Side-chain replacements in a minibinder against an M23 peptidase domain

A tryptophan on a loop, offering its broad indole ring as a packing surface, was the most distinctive residue of this binding site. The target was a peptidase M23 domain-containing protein from Actinomycetes, possibly a single domain of it, and the binder was a helical protein of 91 residues. All structures and effects on binding were computed with a model, and none was measured.

Target sequence: MLPAPGTHVVRAFEPPPQPWSAGHRGVDLAVVPGGPVVAPQAGVVAFAGDVAGRGVVTVRHDDGLTSSLEPVRPSVAVGTRVARGAGVGVVDAAGHCAPVTCLHWGVRTAPTRYVDPLSLVGPAGPVVLLPG

Starting binder: QIYDYELAQLFFDSLIDLAEFSAEVKRKGFKKGHKKKAKEIIDVMLKSLPKHPKERKELEKKAKKVIKKGSKDLAKEPLNVLTDFLKKHFQ

Backbone model:
């Protein structure tokens, strides 16, 4: 699910052509400071704290994916198991969309391997027909 | 502004990984394999700074010194070095 209620994507995932190249390594979501931030998928909180002046929450999901959420003022501690939709904090004012407030959500399979976070948003549309 | 926002995200994510790693080392002590993991995190971090060759070399030198120590202070020293580097070069 999207890690904030009633939100939408304001900047889409743009996979870099090479691991070290420019791109957008997640999605940016429309939010307001103080708004709730929730776990997009079940897992365990792997990090919650300040990194270079930004509050960060990461959730290591049961399927091996890791979500990073920033800027977040955390309400959970490292090691907390969270269900999908469980509160993990609130939106903080300092982020990479400044002066506009956004919530950045990145999803990784490995330190430099990013996936589109929308792949964690459940099927909410029509049934997908598979060939063969 | 001095670096691409998209590359800044990779650098920031490597800082997150280093912060998590540092907390683990502080809690469990420095164990076999942690030196390799630290090198991998720092290598990603250095690769995310391709437009700053002088600053990249300085960070690489400081990171190698910290890794060579094999110190249980790894969490404190590397994060401080990187934070100071960011403040110095990207204010």
């Amino acid at each position: 699910m999207l890690p904030a209620p009633g939100t939408h994507v304001v900047r889409a995932f743009e996979p870099p052509p090479q691991p070290w190249s420019a791109g957008h390594r997640g999605v940016d979501l429309a939010v307001v400071p103080g708004g709730p931030v929730v776990a997009p998928q079940a897992g365990v909180v792997a990090f919650a704290g300040d990194v270079a002046g930004r509050g960060v929450v990461t959730v290591r999901h049961d399927d091996g994916l890791t979500s990073s959420l920033e800027p977040v003022r955390p309400s959970v501690a490292v090691g907390t198991r969270v269900a999908r939709g469980a509160g993990v904090g609130v939106v903080d004012a300092a982020g990479h969309c400044a002066p506009v407030t956004c919530l950045h959500w990145g999803v990784r399979t490995a330190p430099t391997r990013y996936v589109d976070p929308l792949s964690l948003v459940g099927p909410a549309g029509p049934v997908v027909l598979l060939p063969g | 502004q001095i670096y691409d926002y998209e590359l800044a995200q990779l650098f920031f994510d490597s800082l997150i990984d280093l912060a998590e790693f540092s907390a683990e080392v502080k809690r469990k002590g420095f164990k076999k394999g942690h030196k390799k993991k630290a090198k991998e995190i720092i290598d990603v971090m250095l690769k995310s700074l391709p437009k700053h060759p002088k600053e990249r070399k300085e960070l690489e030198k400081k990171a190698k010194k910290v890794i060579k120590k094999g110190s249980k202070d790894l969490a404190k020293e590397p994060l401080n070095v990187l934070t100071d580097f960011l403040k110095k070069h990207f204010q």

In the starting design, helix 1 supplied most of the interface. Binder Leu10 lay against target Trp20, Arg25 and Tyr114, while binder Phe12, Leu15, Ile16 and Ala19 covered a strand surface that included target Phe47, Val51 and Val56. Binder Glu6, Asp17 and Glu20 formed salt bridges with target Arg11, Arg108 and Arg60, respectively. From helix 2, Val44 touched target Thr112, and Lys47 touched target Trp20. Each mutant was made from, and compared with, the best design up to that point, called the reference.

Mutant 1. Predicted binding by the leucine 10 to glutamine mutant resembled that of the reference. Leucine had packed against target Trp20, Arg25 and Tyr114. Glutamine stayed against Arg25 and hydrogen-bonded to the backbone of target Trp20 and Ser21, and the binder shifted. Polar bonds apparently made up for lost nonpolar packing. The starting design remained the reference.

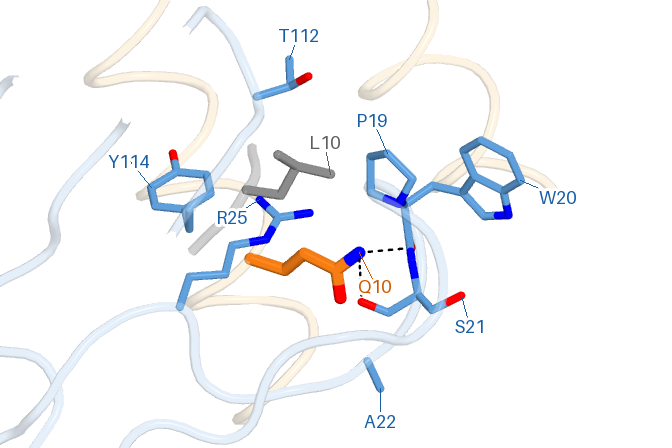
Leucine 10 to glutamine, with the old side chain in gray, the new one in orange, and target residues including Trp20, Ser21, Arg25 and Tyr114 in blue. Dashes in these pictures mark polar contacts in a single prediction; the description keeps to bonds found in a majority of the models.

Mutant 2. Aspartate 17 to valine together with serine 48 to alanine produced tighter predicted binding than the reference. Position 17 exchanged its salt bridge with target Arg108 for packing against Arg108 and Pro111. Ala48 met target Trp20, whereas serine had made no lasting contact. The binder also shifted, losing contacts with target Tyr114 and gaining hydrogen bonds to target His96 and Thr58. Both new side chains plausibly suited the nonpolar surfaces they faced, but neither could be credited alone. Both were carried forward.

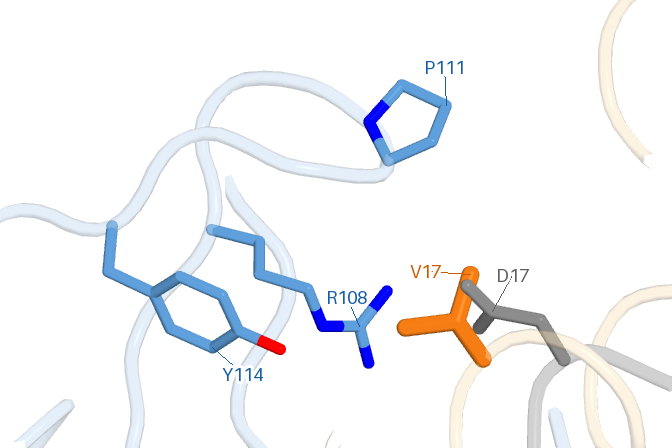
Aspartate 17 to valine, with target Arg108, Pro111 and Tyr114.

Mutant 3. Introduced into the binder, glutamate 40 to arginine gave a computed affinity that was essentially conserved. Glutamate had both touched and hydrogen-bonded to target Thr112, and arginine kept only the packing. Neither that bond nor the sign of the charge seemed to matter much, and Glu40 stayed.

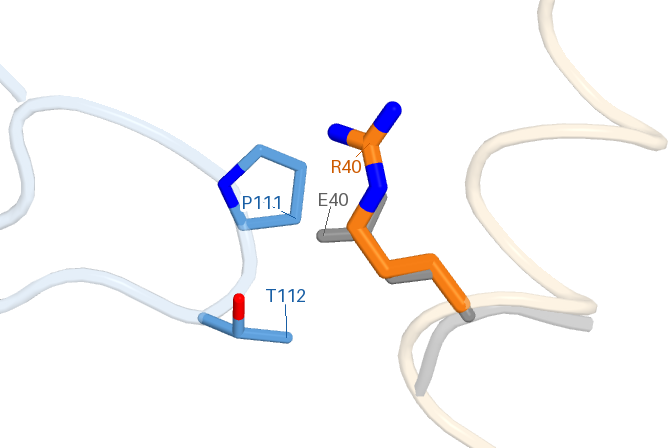
Glutamate 40 to arginine, with target Pro111 and Thr112.

Mutant 4. Modelled binding by the phenylalanine 21 to isoleucine mutant surpassed that of the reference. Neither side chain at this helix 1 position made a consistent contact with the target, so the interface did not explain the gain. Altered packing within the binder was one possibility. This mutant became the reference.

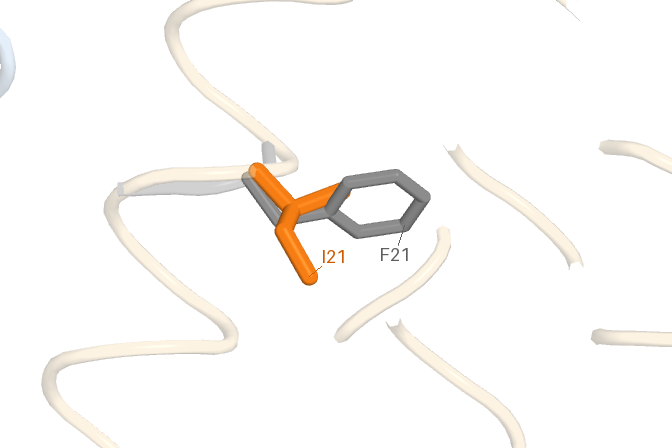
Phenylalanine 21 to isoleucine, with no target residue near enough to be drawn.

Mutant 5. Alanine 19 to arginine produced far looser predicted binding than the reference. The alanine methyl group had rested on target Phe47, whereas arginine found no stable partner. Binder Tyr5 and Gln9 also lost their contacts with target His96. A long, charged side chain probably could not fit where the helix passed close to the aromatic ring, disturbing the seating of the binder. Ala19 was retained.

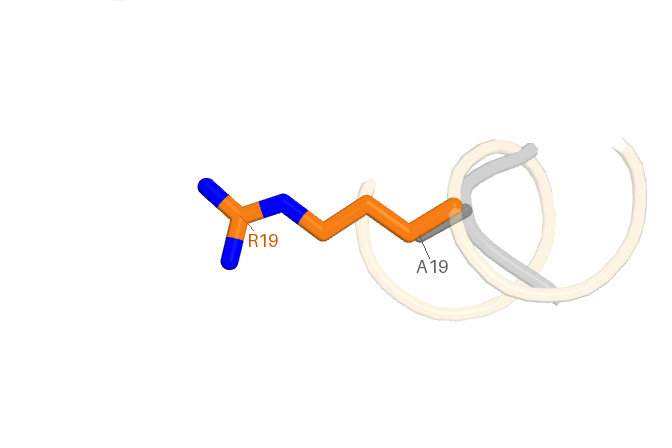
Alanine 19 to arginine, with the old binder overlaid on the new pose and no target residue near enough to be drawn.

Mutant 6. Introduced into the binder, valine 17 to phenylalanine compromised the predicted affinity. The ring lay against target Arg108 and Pro111, just as valine had, so the added bulk reached no new partner. The contacts gave no clear cause, although the space may have suited a compact side chain better. Val17 stayed.

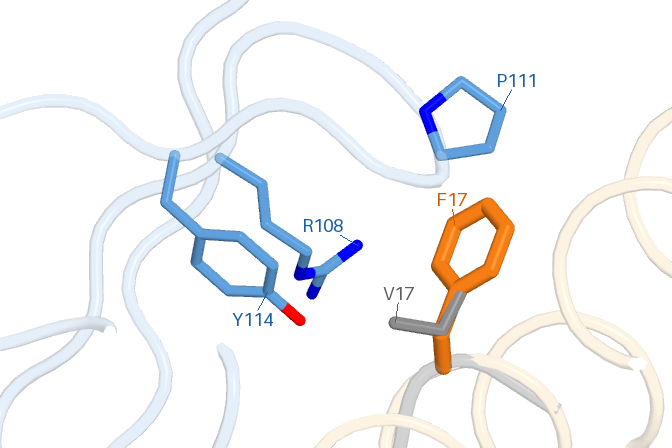
Valine 17 to phenylalanine, with target Arg108, Pro111 and Tyr114.

Mutant 7. Computed binding by the alanine 23 to tyrosine mutant trailed that of the reference. Alanine had only grazed target Ala46 and Phe47, while tyrosine pressed against target Phe47 and Val78. The extra contact did not help, perhaps because this position, a helical turn from binder Ala19, also had little room. The replacement was dropped.

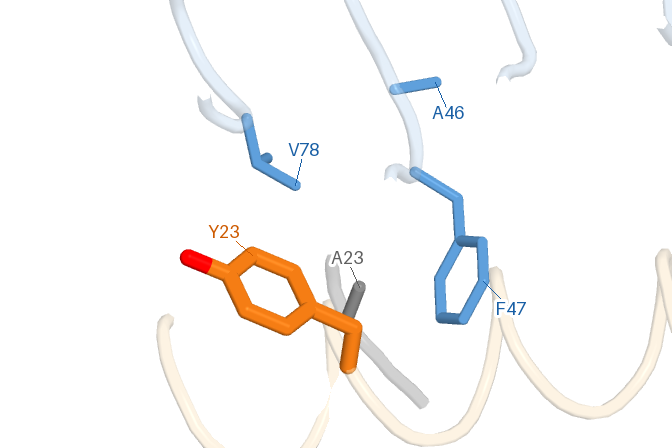
Alanine 23 to tyrosine, with target Ala46, Phe47 and Val78.

Mutant 8. Alanine 48 to isoleucine produced looser modelled binding than the reference. Alanine had lightly brushed target Trp20 in the reference, and isoleucine engaged it more fully, while binder Glu6 lost contact with target Ala22. The branched side chain may have crowded the indole ring or suited the helix less well. Ala48 was kept.

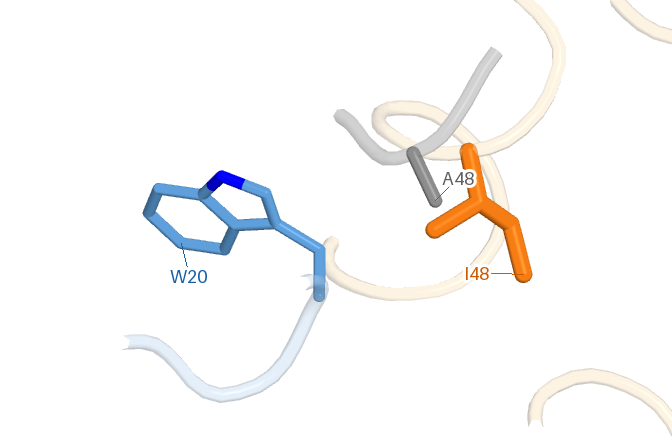
Alanine 48 to isoleucine, with target Trp20.

Mutant 9. Introduced into the binder, valine 44 to alanine left the expected affinity about the same. Valine had nestled against target Pro19, Trp20 and Thr112, which alanine scarcely reached. That packing apparently contributed little, or was offset by a new contact between binder Glu40 and target Pro111. The reference was unchanged.

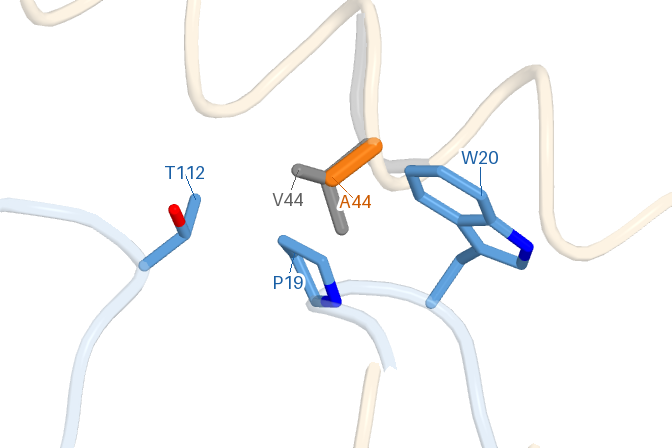
Valine 44 to alanine, with target Pro19, Trp20 and Thr112.

Mutant 10. Predicted binding by the alanine 48 to aspartate mutant fell behind that of the reference. Aspartate lay against target Trp20, which alanine had only brushed, and binder Tyr5 lost its hydrogen bond to the backbone of target His96. A carboxylate is costly to strip of water and gains little from an aromatic face, which probably counted against it. Alanine again stayed.

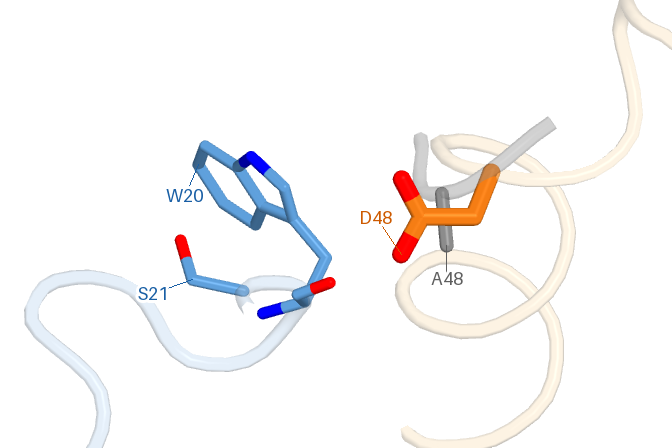
Alanine 48 to aspartate, with target Trp20 and Ser21.

Mutant 11. Glutamate 6 to histidine produced computed binding roughly equivalent to that of the reference. Both side chains touched target Ala22. The starting salt bridge to target Arg11 was not a steady feature of this reference, which may explain why the negative charge was dispensable. Glu6 remained.

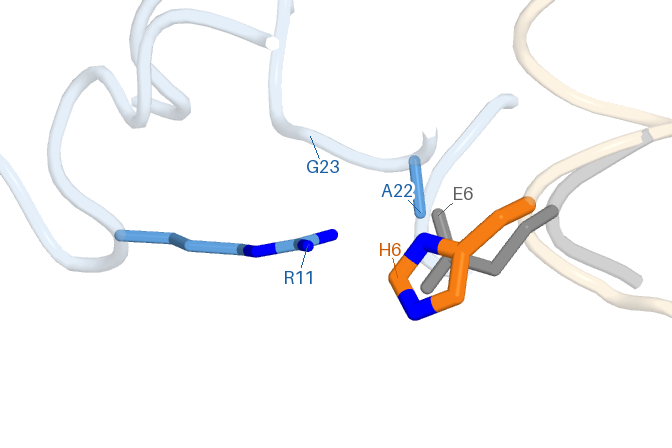
Glutamate 6 to histidine, with target Arg11, Ala22 and Gly23.

Mutant 12. Introduced into the binder, leucine 10 to tryptophan gave a predicted affinity that was probably compromised. Leucine had rested on target Trp20, and the larger ring also reached target Pro19 and Arg25. Elsewhere, binder Gln9 gained a hydrogen bond to target Glu70, but binder Asp13 came close to that same acid. Crowding or charge repulsion may have outweighed the additions. Leu10 was retained.

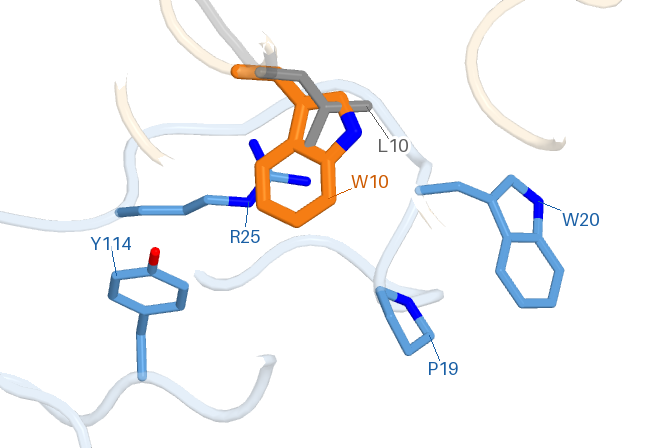
Leucine 10 to tryptophan, with target Pro19, Trp20, Arg25 and Tyr114.

Mutant 13. Modelled binding by the valine 44 to tryptophan mutant trailed that of the reference. Tryptophan kept valine's partners, reached target Arg25 and hydrogen-bonded to the backbone of target Pro19, but binder Asp13 again approached target Glu70. Since alanine had been tolerated, this position seemed to accept a loss of volume more readily than a large gain. Val44 stayed.

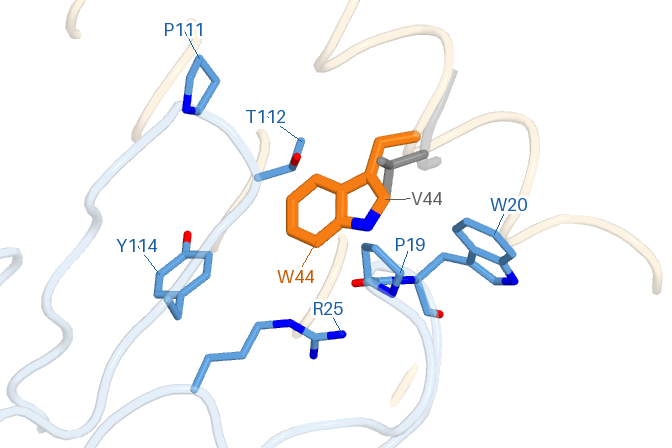
Valine 44 to tryptophan, with target residues including Pro19, Trp20, Arg25 and Thr112.

Mutant 14. Glutamate 40 to histidine produced predicted binding on a par with the reference. Glutamate had only packed against target Thr112 in this reference, and histidine added a hydrogen bond to it. As with arginine earlier, the presence or absence of that bond appeared unimportant, perhaps because water competed for it. Histidine was not adopted.

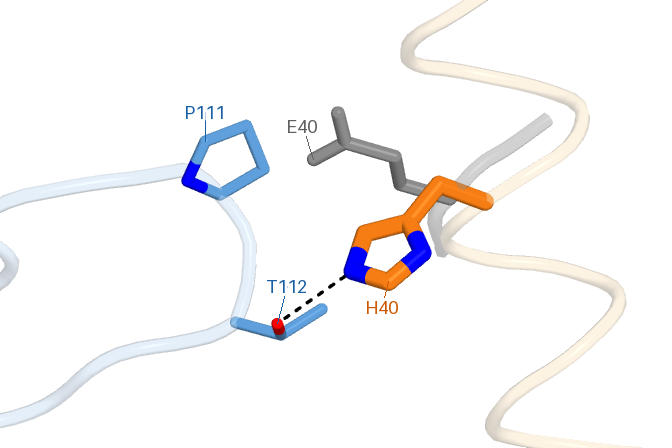
Glutamate 40 to histidine, with target Pro111 and Thr112.

Mutant 15. Introduced into the binder, proline 50 to alanine improved the computed affinity. This loop position had no lasting contact with the target before or after, although binder Leu10 gained packing against target Arg25. Releasing proline's backbone constraint may have let the helices settle differently, but any such effect was indirect. This mutant became the reference.

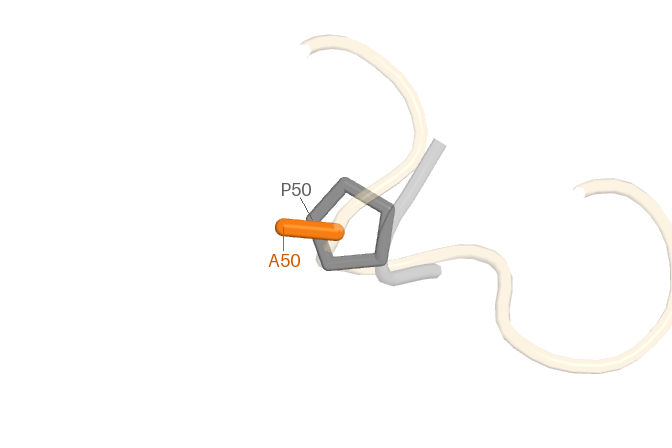
Proline 50 to alanine, with no target residue near enough to be drawn.

Mutant 16. Expected binding by the tyrosine 5 to methionine mutant resembled that of the reference. Tyrosine had hydrogen-bonded to the backbone of target His96, whereas methionine held no steady contact. Either that bond was worth little, or a new one between binder Gln9 and target Glu70 may have compensated. Tyr5 was kept.

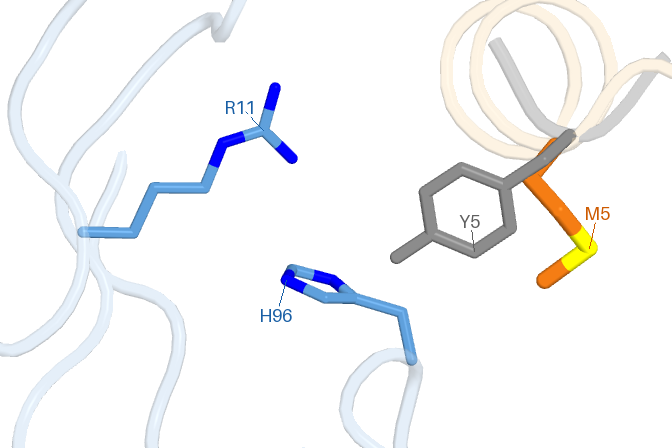
Tyrosine 5 to methionine, with target Arg11 and His96.

Mutant 17. Proline 78 to leucine produced tighter predicted binding than the reference. Neither residue, in binder helix 4, engaged the target consistently. Binder Glu40 regained packing and a hydrogen bond with target Thr112, but the earlier mutants at position 40 made this a weak explanation. Proline lacks the amide hydrogen used in helical bonding, so leucine may have steadied the fold. The replacement was carried forward.

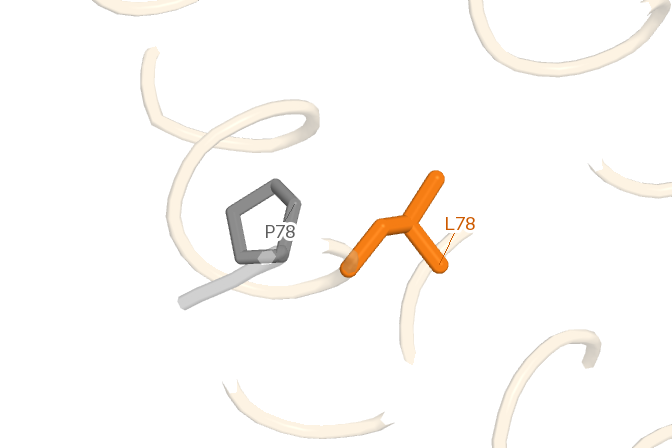
Proline 78 to leucine, with no target residue near enough to be drawn.

The best design overall combined aspartate 17 to valine, phenylalanine 21 to isoleucine, serine 48 to alanine, proline 50 to alanine and proline 78 to leucine. Its predicted binding far surpassed that of the starting design, and its interface was modelled with confidence.

Final binder: QIYDYELAQLFFDSLIVLAEISAEVKRKGFKKGHKKKAKEIIDVMLKALAKHPKERKELEKKAKKVIKKGSKDLAKELLNVLTDFLKKHFQ

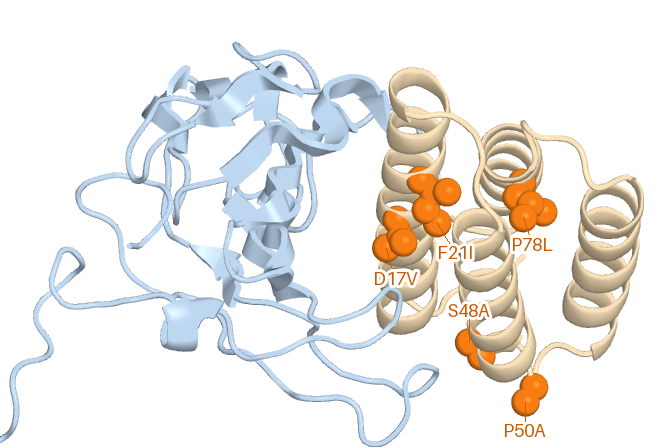
The whole final complex, with the target in pale blue, the binder in pale orange, and side chains that differ from the start as orange spheres.

Taken together, the predictions favored a binder that laid a largely nonpolar face of helix 1 across the target's strands. Binder Phe12, Leu15 and Ile16 covered the patch around target Val51 and Val56, while binder Glu20 bonded to target Thr58 and Arg108, and binder Gln9 to target His96. These positions were never varied, so their importance was inferred from contacts alone.

Among the tested positions, the predictions favored a compact valine at 17 against target Arg108 and Pro111, and alanines at 19 and 23 beside target Phe47 and Val78. Around target Trp20, they favored leucine or glutamine at 10, valine or alanine at 44, and alanine at 48. Binder positions 5, 6 and 40 tolerated the replacements tried. Away from the interface, isoleucine was preferred at 21, and alanine and leucine were preferred to the prolines at 50 and 78.

The choices to avoid, by these predictions, were charged side chains facing the target's aromatic rings, as with Asp48 and especially Arg19 in the binder, and added bulk at binder positions 17, 23, 44, 48 and probably 10, even where it brought more contact.